# Designing a nanobody against an NHL repeat protein

The target is an NHL repeat protein from Adineta steineri, possibly just one domain of it.

Target sequence: MNVTSCFGLFVDINDSLYCSMCDDHQVVKRSPNDPLMASNRVAAGIGRAGSASNQLNNPVGIFVDVNMDLYVADSFNNRVQLFQPGELNGLTVAGSKSLNPTITLGYPTGILLDAEKYLFIVDRGNHRIVGSGLNGFRCLVGCDGRGSQSNQLSNPFSFSFDRSGNMFVTDESNHRIQKFQYFKESCEKIKKKNYHRKLG

Starting nanobody, numbered sequentially along the chain: DVQLQESGGGLVQAGGSLRLSCAASGSILNLSVMGWWRQAPGKEREFVARIIGGTTPSLADSVKGRFTISIDSAENTLALQMNRLKPEDTAVYYCFAYRFRKYWGQGTQVTVSS

This is the structural model for those sequences.
């Protein structure tokens, strides 16, 4: 596996390496027990760009959880797909044609789960980070449009949480890494927003 | 939060039938995907069946024609009807749900004797 051609890399709890082959429209996997000369296994996608449940289009971000469930940012299909072991067809868990009420995505790139297993997405084309919670998706960072101000992002590509729950975002077109405090959804924030809207 | 609880597992002879049930603590109609996965000793957890949007079933090739998945909205349960059981169907069966995150049940043992 040539890791320098991977748009996303991920190592699962069994030390298997996953690589998103953006131009090949698939995610490949290599396990530590594989023979040195063995071909990489296809973990998602059929090698042709498309929007069917078993297809991908320019996949980028990868996350694999402890159940070996594979989350893929299916960037050019504006969705996040979940592929479960033994099933070739993914489930759309965010974005275009999702069965859950979701926020509209634009070329998602980075993805990860928080400690409570909720999905967080770098919504690159909309210049923001969105996250799921008990009541659905919400904007977390970059919610006032594209820009270079401290509350704005421009073509973000990836992010991570530190141990304190701070978000570190690669704000690519602003040539910086931004640090943000993450606040879980709460009724107090909802009440404050509604009060301002009532006065407007 | 959704909590899932399986029931209906047990010991059955080959060729027999079992019906698994999964009760959800929240409204099952609010879940976009419900399903069943199984794990045999020494093997990875594998897909058995799922129902998408409450109406569209999908089954693994190994169980097509033998298993049926359904939702009983009045009982707020997901069911798996398993017919013509084989020893290779022996596993712990897990109820699975998705709504903005994954939820798993604790599992129920199914043992098929030859």
């Amino acid at each position: 596996m040539n890791v320098t051609s991977c748009f996303g890399l991920f190592v699962d709890i069994n030390d298997s390496l996953y690589c998103s082959m953006c131009d090949d429209h698939q995610v490949v996997k290599r396990s530590p027990n594989d023979p040195l000369m063995a071909s990489n296994r296809v973990a998602a996608g059929i090698g042709r760009a498309g929007s069917a449940s078993n297809q991908l289009n320019n996949p980028v971000g990868i996350f694999v959880d402890v159940n070996m469930d594979l989350y893929v940012a299916d960037s050019f299909n504006n969705r996040v797909q979940l592929f479960q072991p033994g099933e070739l067809n993914g489930l759309t868990v965010a974005g275009s044609k999702s069965l859950n009420p979701t926020i509209t995505l634009g070329y998602p790139t980075g993805i990860l789960l928080d400690a409570e297993k909720y999905l967080f997405i770098v919504d690159r084309g909309n210049h923001r980070i969105v996250g799921s919670g008990l009541n659905g998706f919400r904007c977390l960072v970059g919610c006032d449009g594209r820009g270079s101000q401290s509350n704005q992002l421009s073509n973000p590509f990836s992010f991570s949480f530190d141990r304190s729950g701070n978000m570190f975002v690669t704000d690519e077109s602003n040539h910086r890494i931004q640090k943000f405090q993450y606040f879980k959804e709460s009724c107090e924030k909802i009440k404050k927003k509604n009060y301002h809207r009532k006065l407007g | 939060d959704v909590q899932l609880q399986e029931s209906g597992g047990g010991l059955v002879q080959a060729g027999g039938s079992l019906r698994l049930s999964c009760a959800a603590s929240g409204s099952i109609l609010n879940l976009s995907v419900m399903g069943w996965w199984r794990q045999a000793p020494g093997k990875e957890r594998e897909f058995v069946a799922r129902i998408i949007g409450g109406t569209t079933p999908s089954l693994a090739d190994s169980v097509k024609g033998r298993f049926t998945i359904s939702i009983d909205s009045a009982e707020n349960t997901l069911a798996l009807q398993m017919n013509r059981l084989k020893p290779e169907d022996t596993a712990v069966y897990y109820c699975f749900a998705y709504r903005f995150r994954k939820y798993w049940g604790q599992g129920t043992q199914v043992t098929v004797s030859s």

All structures and outcomes here come from computational predictions, not from measurements.

## Candidate 1

Following G53H/R99S/R101H, predicted affinity falls sharply relative to the parent, here the starting design. No reliable pose emerges. Binder G53 and R99 only graze the target, whereas R101 in CDR3 hydrogen-bonds to the backbone of target E116 and lies against K117 and Y118. Histidine's shorter reach is a plausible cause, though the changes cannot be separated.

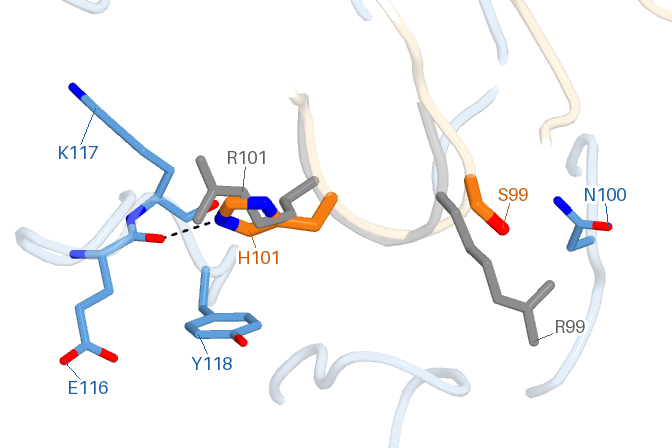
R101H and R99S near target N100, E116, K117 and Y118, with old side chains in gray, new ones in orange and target residues in blue. In every panel, a dashed line is a polar contact in that particular model; the text counts only contacts that most of the models share.

## Candidate 2

The binder with I52L/Y98F/Y103E is a weaker predicted hit than the parent, and its placement is uncertain. In the parent, I52 meets target L91 and L99, Y98 meets target L82 and V93, and Y103 brushes target Y118. Two changes are conservative and the third adds charge at the periphery, so these contacts offer no clear explanation.

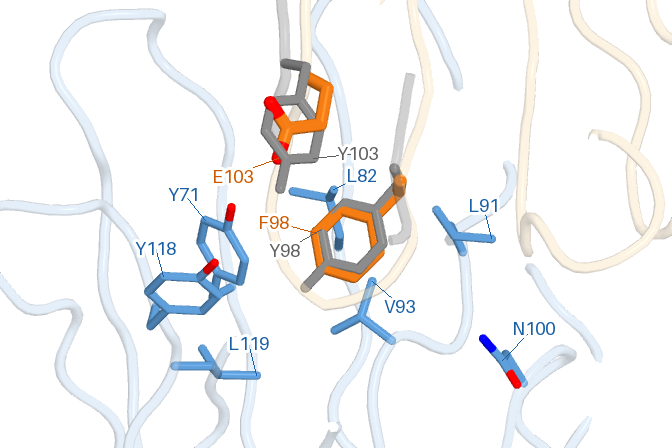
Y98F and Y103E with target L82, V93 and Y118.

## Candidate 3

With R50E/F100W/R101W, the model gives a far looser binder and no dependable pose. Binder R50 in CDR2 donates a hydrogen bond to the backbone of target N89, which glutamate cannot do. Tryptophan may crowd F100's site against target N100 and N135 to F137, and R101's bond is also at risk.

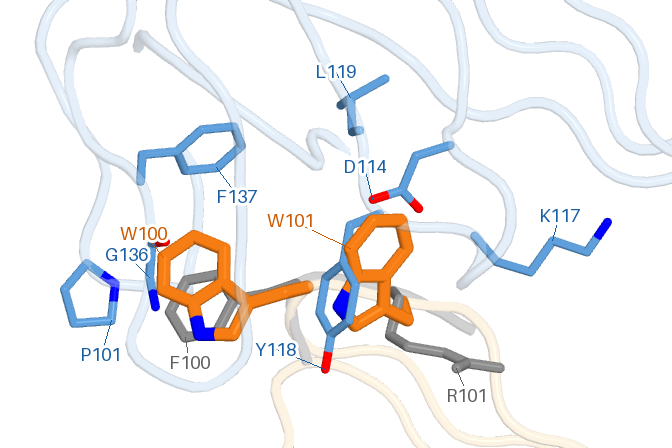
F100W and R101W, overlaid on the parent's pose, with target K117, Y118, G136 and F137.

## Candidate 4

Upon S58Q/F96I/R101L, the complex is predicted to form much less readily. Its geometry is unresolved. Binder S58 hardly reaches target E87, but F96 rests its ring on target Q84. Isoleucine removes that flat face, and leucine cannot reproduce arginine's side-chain hydrogen bonding, so either loss could matter.

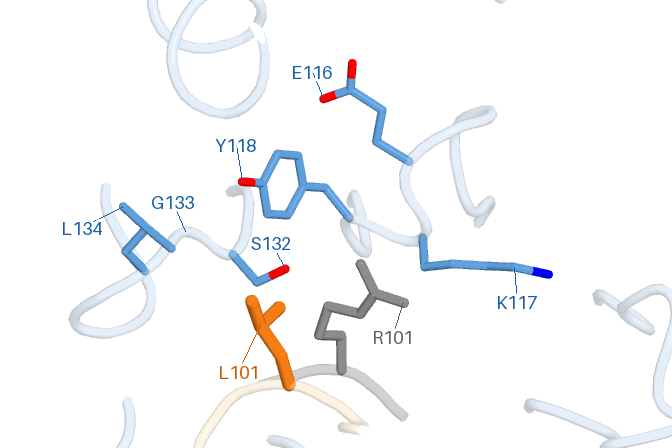
R101L beside target E116, K117 and Y118.

## Candidate 5

With F96H/Y98N/F100Q, predicted binding suffers badly. The model finds no convincing pose. These CDR3 rings cover target Q84, the L82/V93 patch and the loop around G136, respectively. Smaller, more polar replacements probably give up too much buried surface.

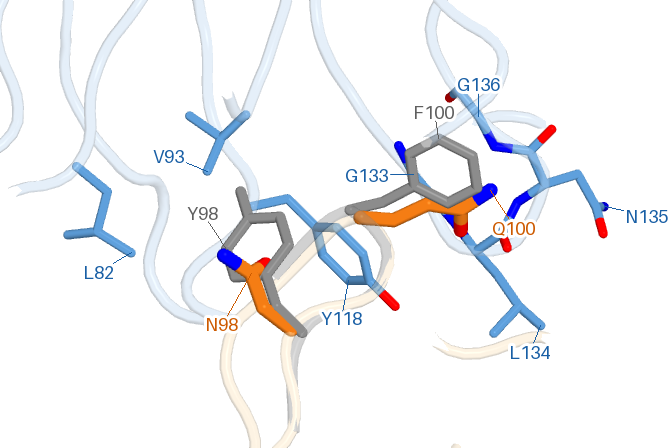
F100Q and Y98N, overlaid on the parent's pose, with target L82, V93, N135 and G136.

## Candidate 6

The verdict on V33I/I52Y/K102Q is improved predicted binding, and this candidate becomes the parent. Binder I33 still meets target L91, while Y52 keeps target L99 but leaves L91. In CDR3, Q102 trades lysine's salt bridges with target D65 and D69 for hydrogen bonds to both and to Y71. The positive charge thus seems dispensable, although no single change can take the credit.

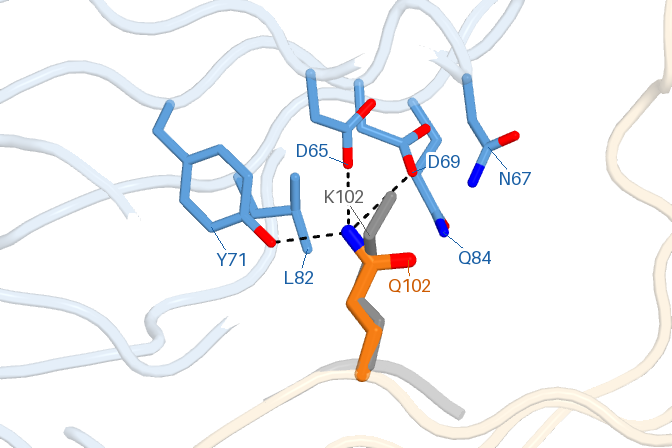
K102Q among target D65, D69, Y71 and L82.

## Candidate 7

Following I33V/Q102L, predicted affinity increases over the parent, and both changes carry forward. The restored binder V33 still contacts target L91. Binder L102 gives up the hydrogen bonds and sits against target D69 and L82, suggesting that nonpolar packing suits this site despite the nearby acids.

Elsewhere, binder S32 gains contact with target L99. In the framework, R45 settles against target P85, F47 forms a backbone hydrogen bond with that proline, and W37 leaves target Q84. These shifts may contribute too.

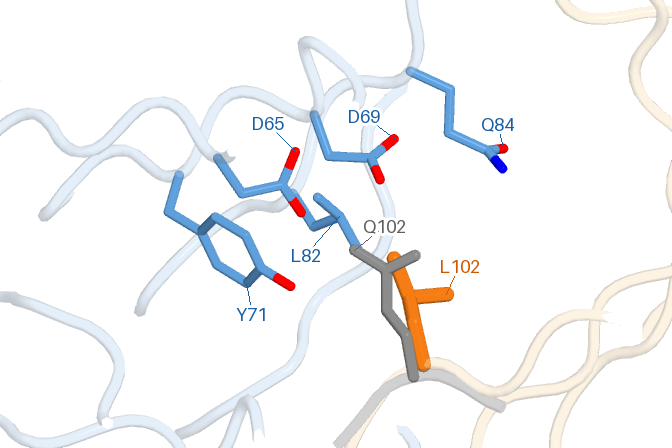
Q102L near target D65, D69, Y71 and L82.

## Candidate 8

The binder with Y52N/Y98R/L102R is a much weaker predicted hit, with no settled pose. In the parent, these positions cover target L91, L99, V93 and L82, with L102 also touching D69. Putting an amide and two charges on this largely hydrophobic surface is probably costly, even with an aspartate nearby.

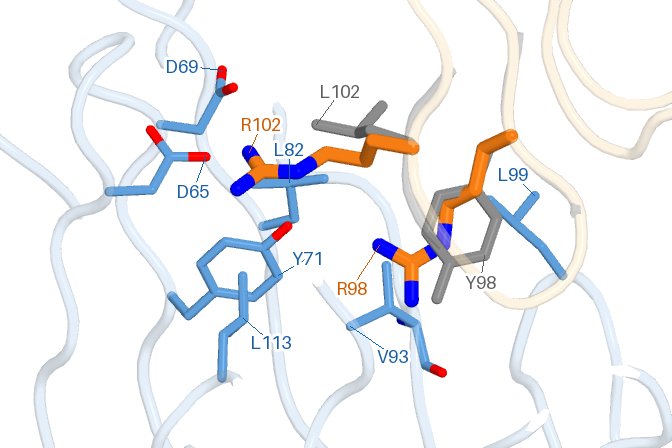
L102R and Y98R, overlaid on the parent's pose, with target D69, L82, V93 and L99.

## Candidate 9

Y98R/L102S/Y103H yields a looser binder than the parent in the prediction. Binder R98 hydrogen-bonds to target Y71 and lies along L82 and V93, so arginine can fit here. However, S102 only skims leucine's former site, and H103 has no lasting contact. Binder W37 regains target Q84, but R45 loses its links to target N67, D69 and P85. The lost packing and framework contacts may outweigh the gains.

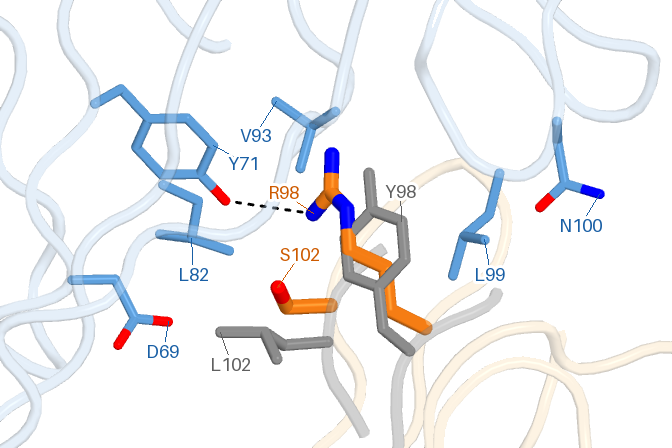
Y98R and L102S with target D69, Y71, L82 and V93.

## Candidate 10

Upon S32Q/R50L/R99F, the modelled complex forms far less readily. Binder L50 still touches target L91 but lacks arginine's hydrogen bonds to target Q84 and the N89 backbone. In CDR1, Q32 loses serine's bond to target N100 and its contact with L99, while binder F99 remains peripheral. The missing hydrogen bonds are the likely cost.

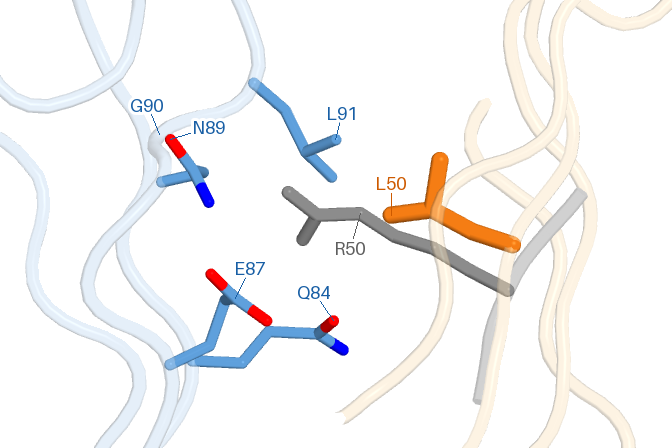
R50L near target Q84, N89 and L91.

## Candidate 11

With S32T/R50Y, predicted binding suffers greatly. Binder T32 preserves serine's contacts, whereas Y50 keeps target L91 but loses the bonds to Q84 and N89. This points more directly to position 50, where packing apparently cannot replace arginine's long reach and hydrogen-bond donors.

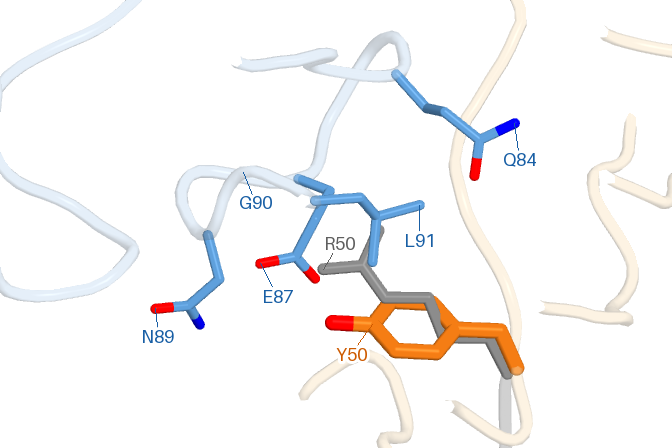
R50Y near target Q84, N89 and L91.

## Candidate 12

The verdict on F100T/R101D is greatly reduced predicted binding. No trustworthy pose remains. Threonine is probably too small to cover target N100, T102 and L134 to G136 as binder F100 does. Aspartate brings a short, negative side chain near target E116, where arginine donates a hydrogen bond.

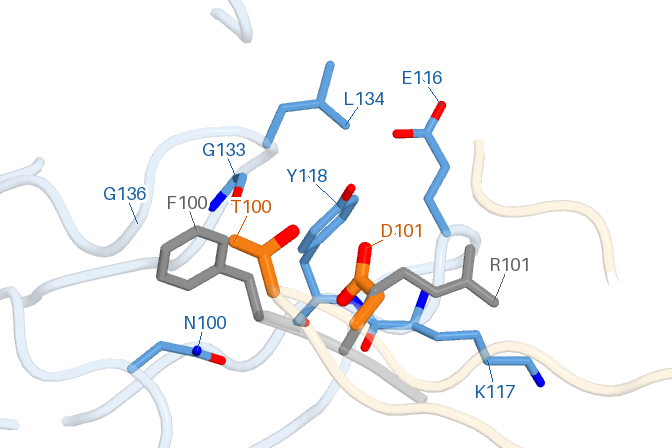
F100T and R101D, overlaid on the parent's pose, with target N100, E116, K117 and G136.

## Candidate 13

Following Y52W/F96Q/R101Y, predicted affinity drops steeply. The binder cannot be placed with confidence. The changes enlarge the ring against target L91 and L99, remove the ring on target Q84, and replace the arginine bonded to target E116. Every replacement of R101 has accompanied an unresolved pose, which implicates it without isolating it.

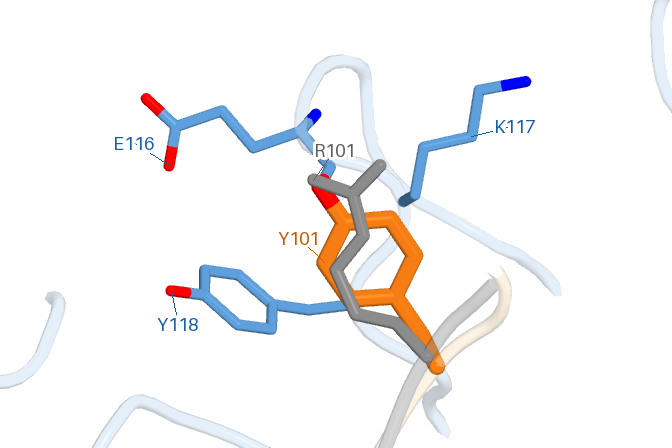
R101Y beside target E116, K117 and Y118.

## Candidate 14

The binder with R50N/S58G/F96M is a far weaker predicted hit. Neither N50 nor G58 keeps a stable target contact, and M96 only brushes target Q84. New contacts from binder W37 to target Q84 and binder F100 to target F137 do not compensate. Asparagine can donate hydrogen bonds but seems too short to stand in for R50.

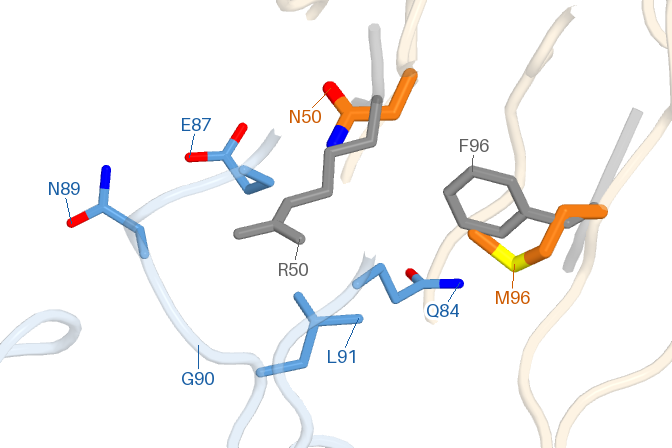
R50N and F96M with target Q84, N89 and L91.

## Candidate 15

V33M/F100T produces a much looser binder in the model. Binder M33 retains target L91, while T100 exchanges the ring's broad packing for a hydrogen bond to the backbone of target G133. Binder R99 gains a bond to the target L134 backbone and W37 regains target Q84, but R45 loses target N67, D69 and P85. Since R101 is unchanged, the result suggests that F100's ring matters in its own right.

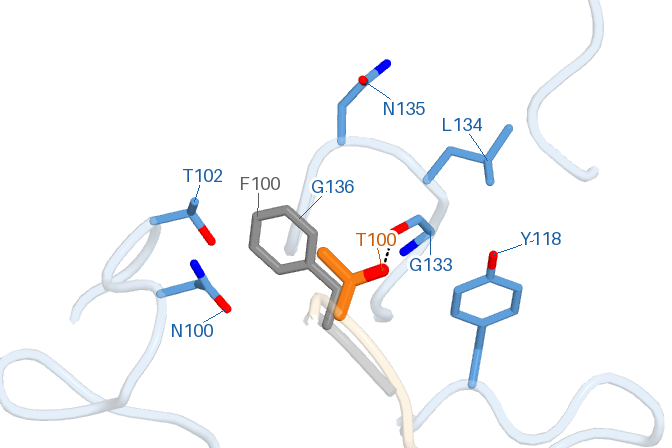
F100T with target N100, T102 and G133 to G136.

## Candidate 16

Upon Y52I/T56E/F96W, the complex is predicted to form more readily, and all three changes are kept. The restored binder I52 touches target L91 but not L99, and E56, like the threonine before it, has no persistent contact. Binder W96 offers a larger ring to target Q84. That may be the benefit, but the contacts alone do not establish it.

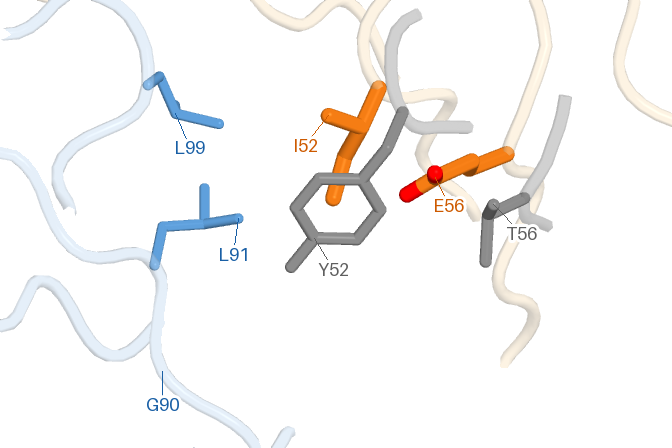
Y52I and T56E near target G90, L91 and L99.

## What this target wants from a binder

Candidate 16 is the best design overall. It differs from the start by T56E/F96W/K102L, with far better predicted binding and a confidently modelled interface.

Final sequence: DVQLQESGGGLVQAGGSLRLSCAASGSILNLSVMGWWRQAPGKEREFVARIIGGTEPSLADSVKGRFTISIDSAENTLALQMNRLKPEDTAVYYCWAYRFRLYWGQGTQVTVSS

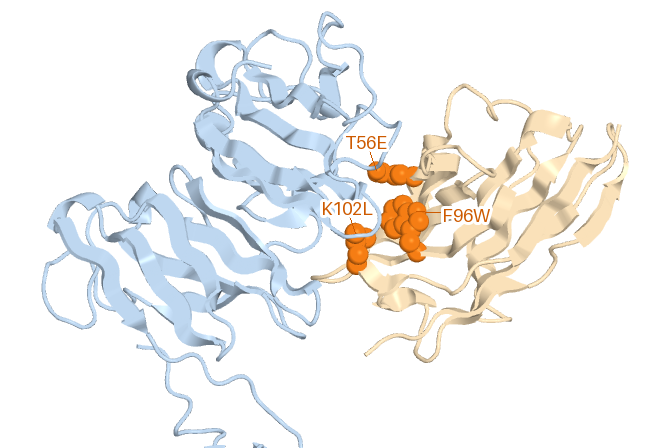
The final complex, with the target in pale blue, the binder in pale orange and side chains that differ from the start as orange spheres.

The predictions favor long hydrogen-bond donors at two binder positions: R50 for target Q84 and N89, and R101 for the target E116 backbone. They also favor rings in CDR3, with W96 on target Q84, Y98 on target V93 and L99, and F100 against the target's N135/G136 loop. At binder position 102, leucine against target D69 and L82 appears preferable to a charged or small side chain.

Around this core, binder V33 and I52 provide hydrophobic cover for target L91, and the small, polar S32 bonds to target N100. The framework contributes too, with E44 pairing with target R41, F47 bonding to target P85, and R45 and W104 meeting target N67.

The predictions argue against replacing either key arginine, trading the CDR3 rings for smaller or polar groups, or crowding the hydrophobic patch with charges. Because every candidate combines changes, each preference remains an inference.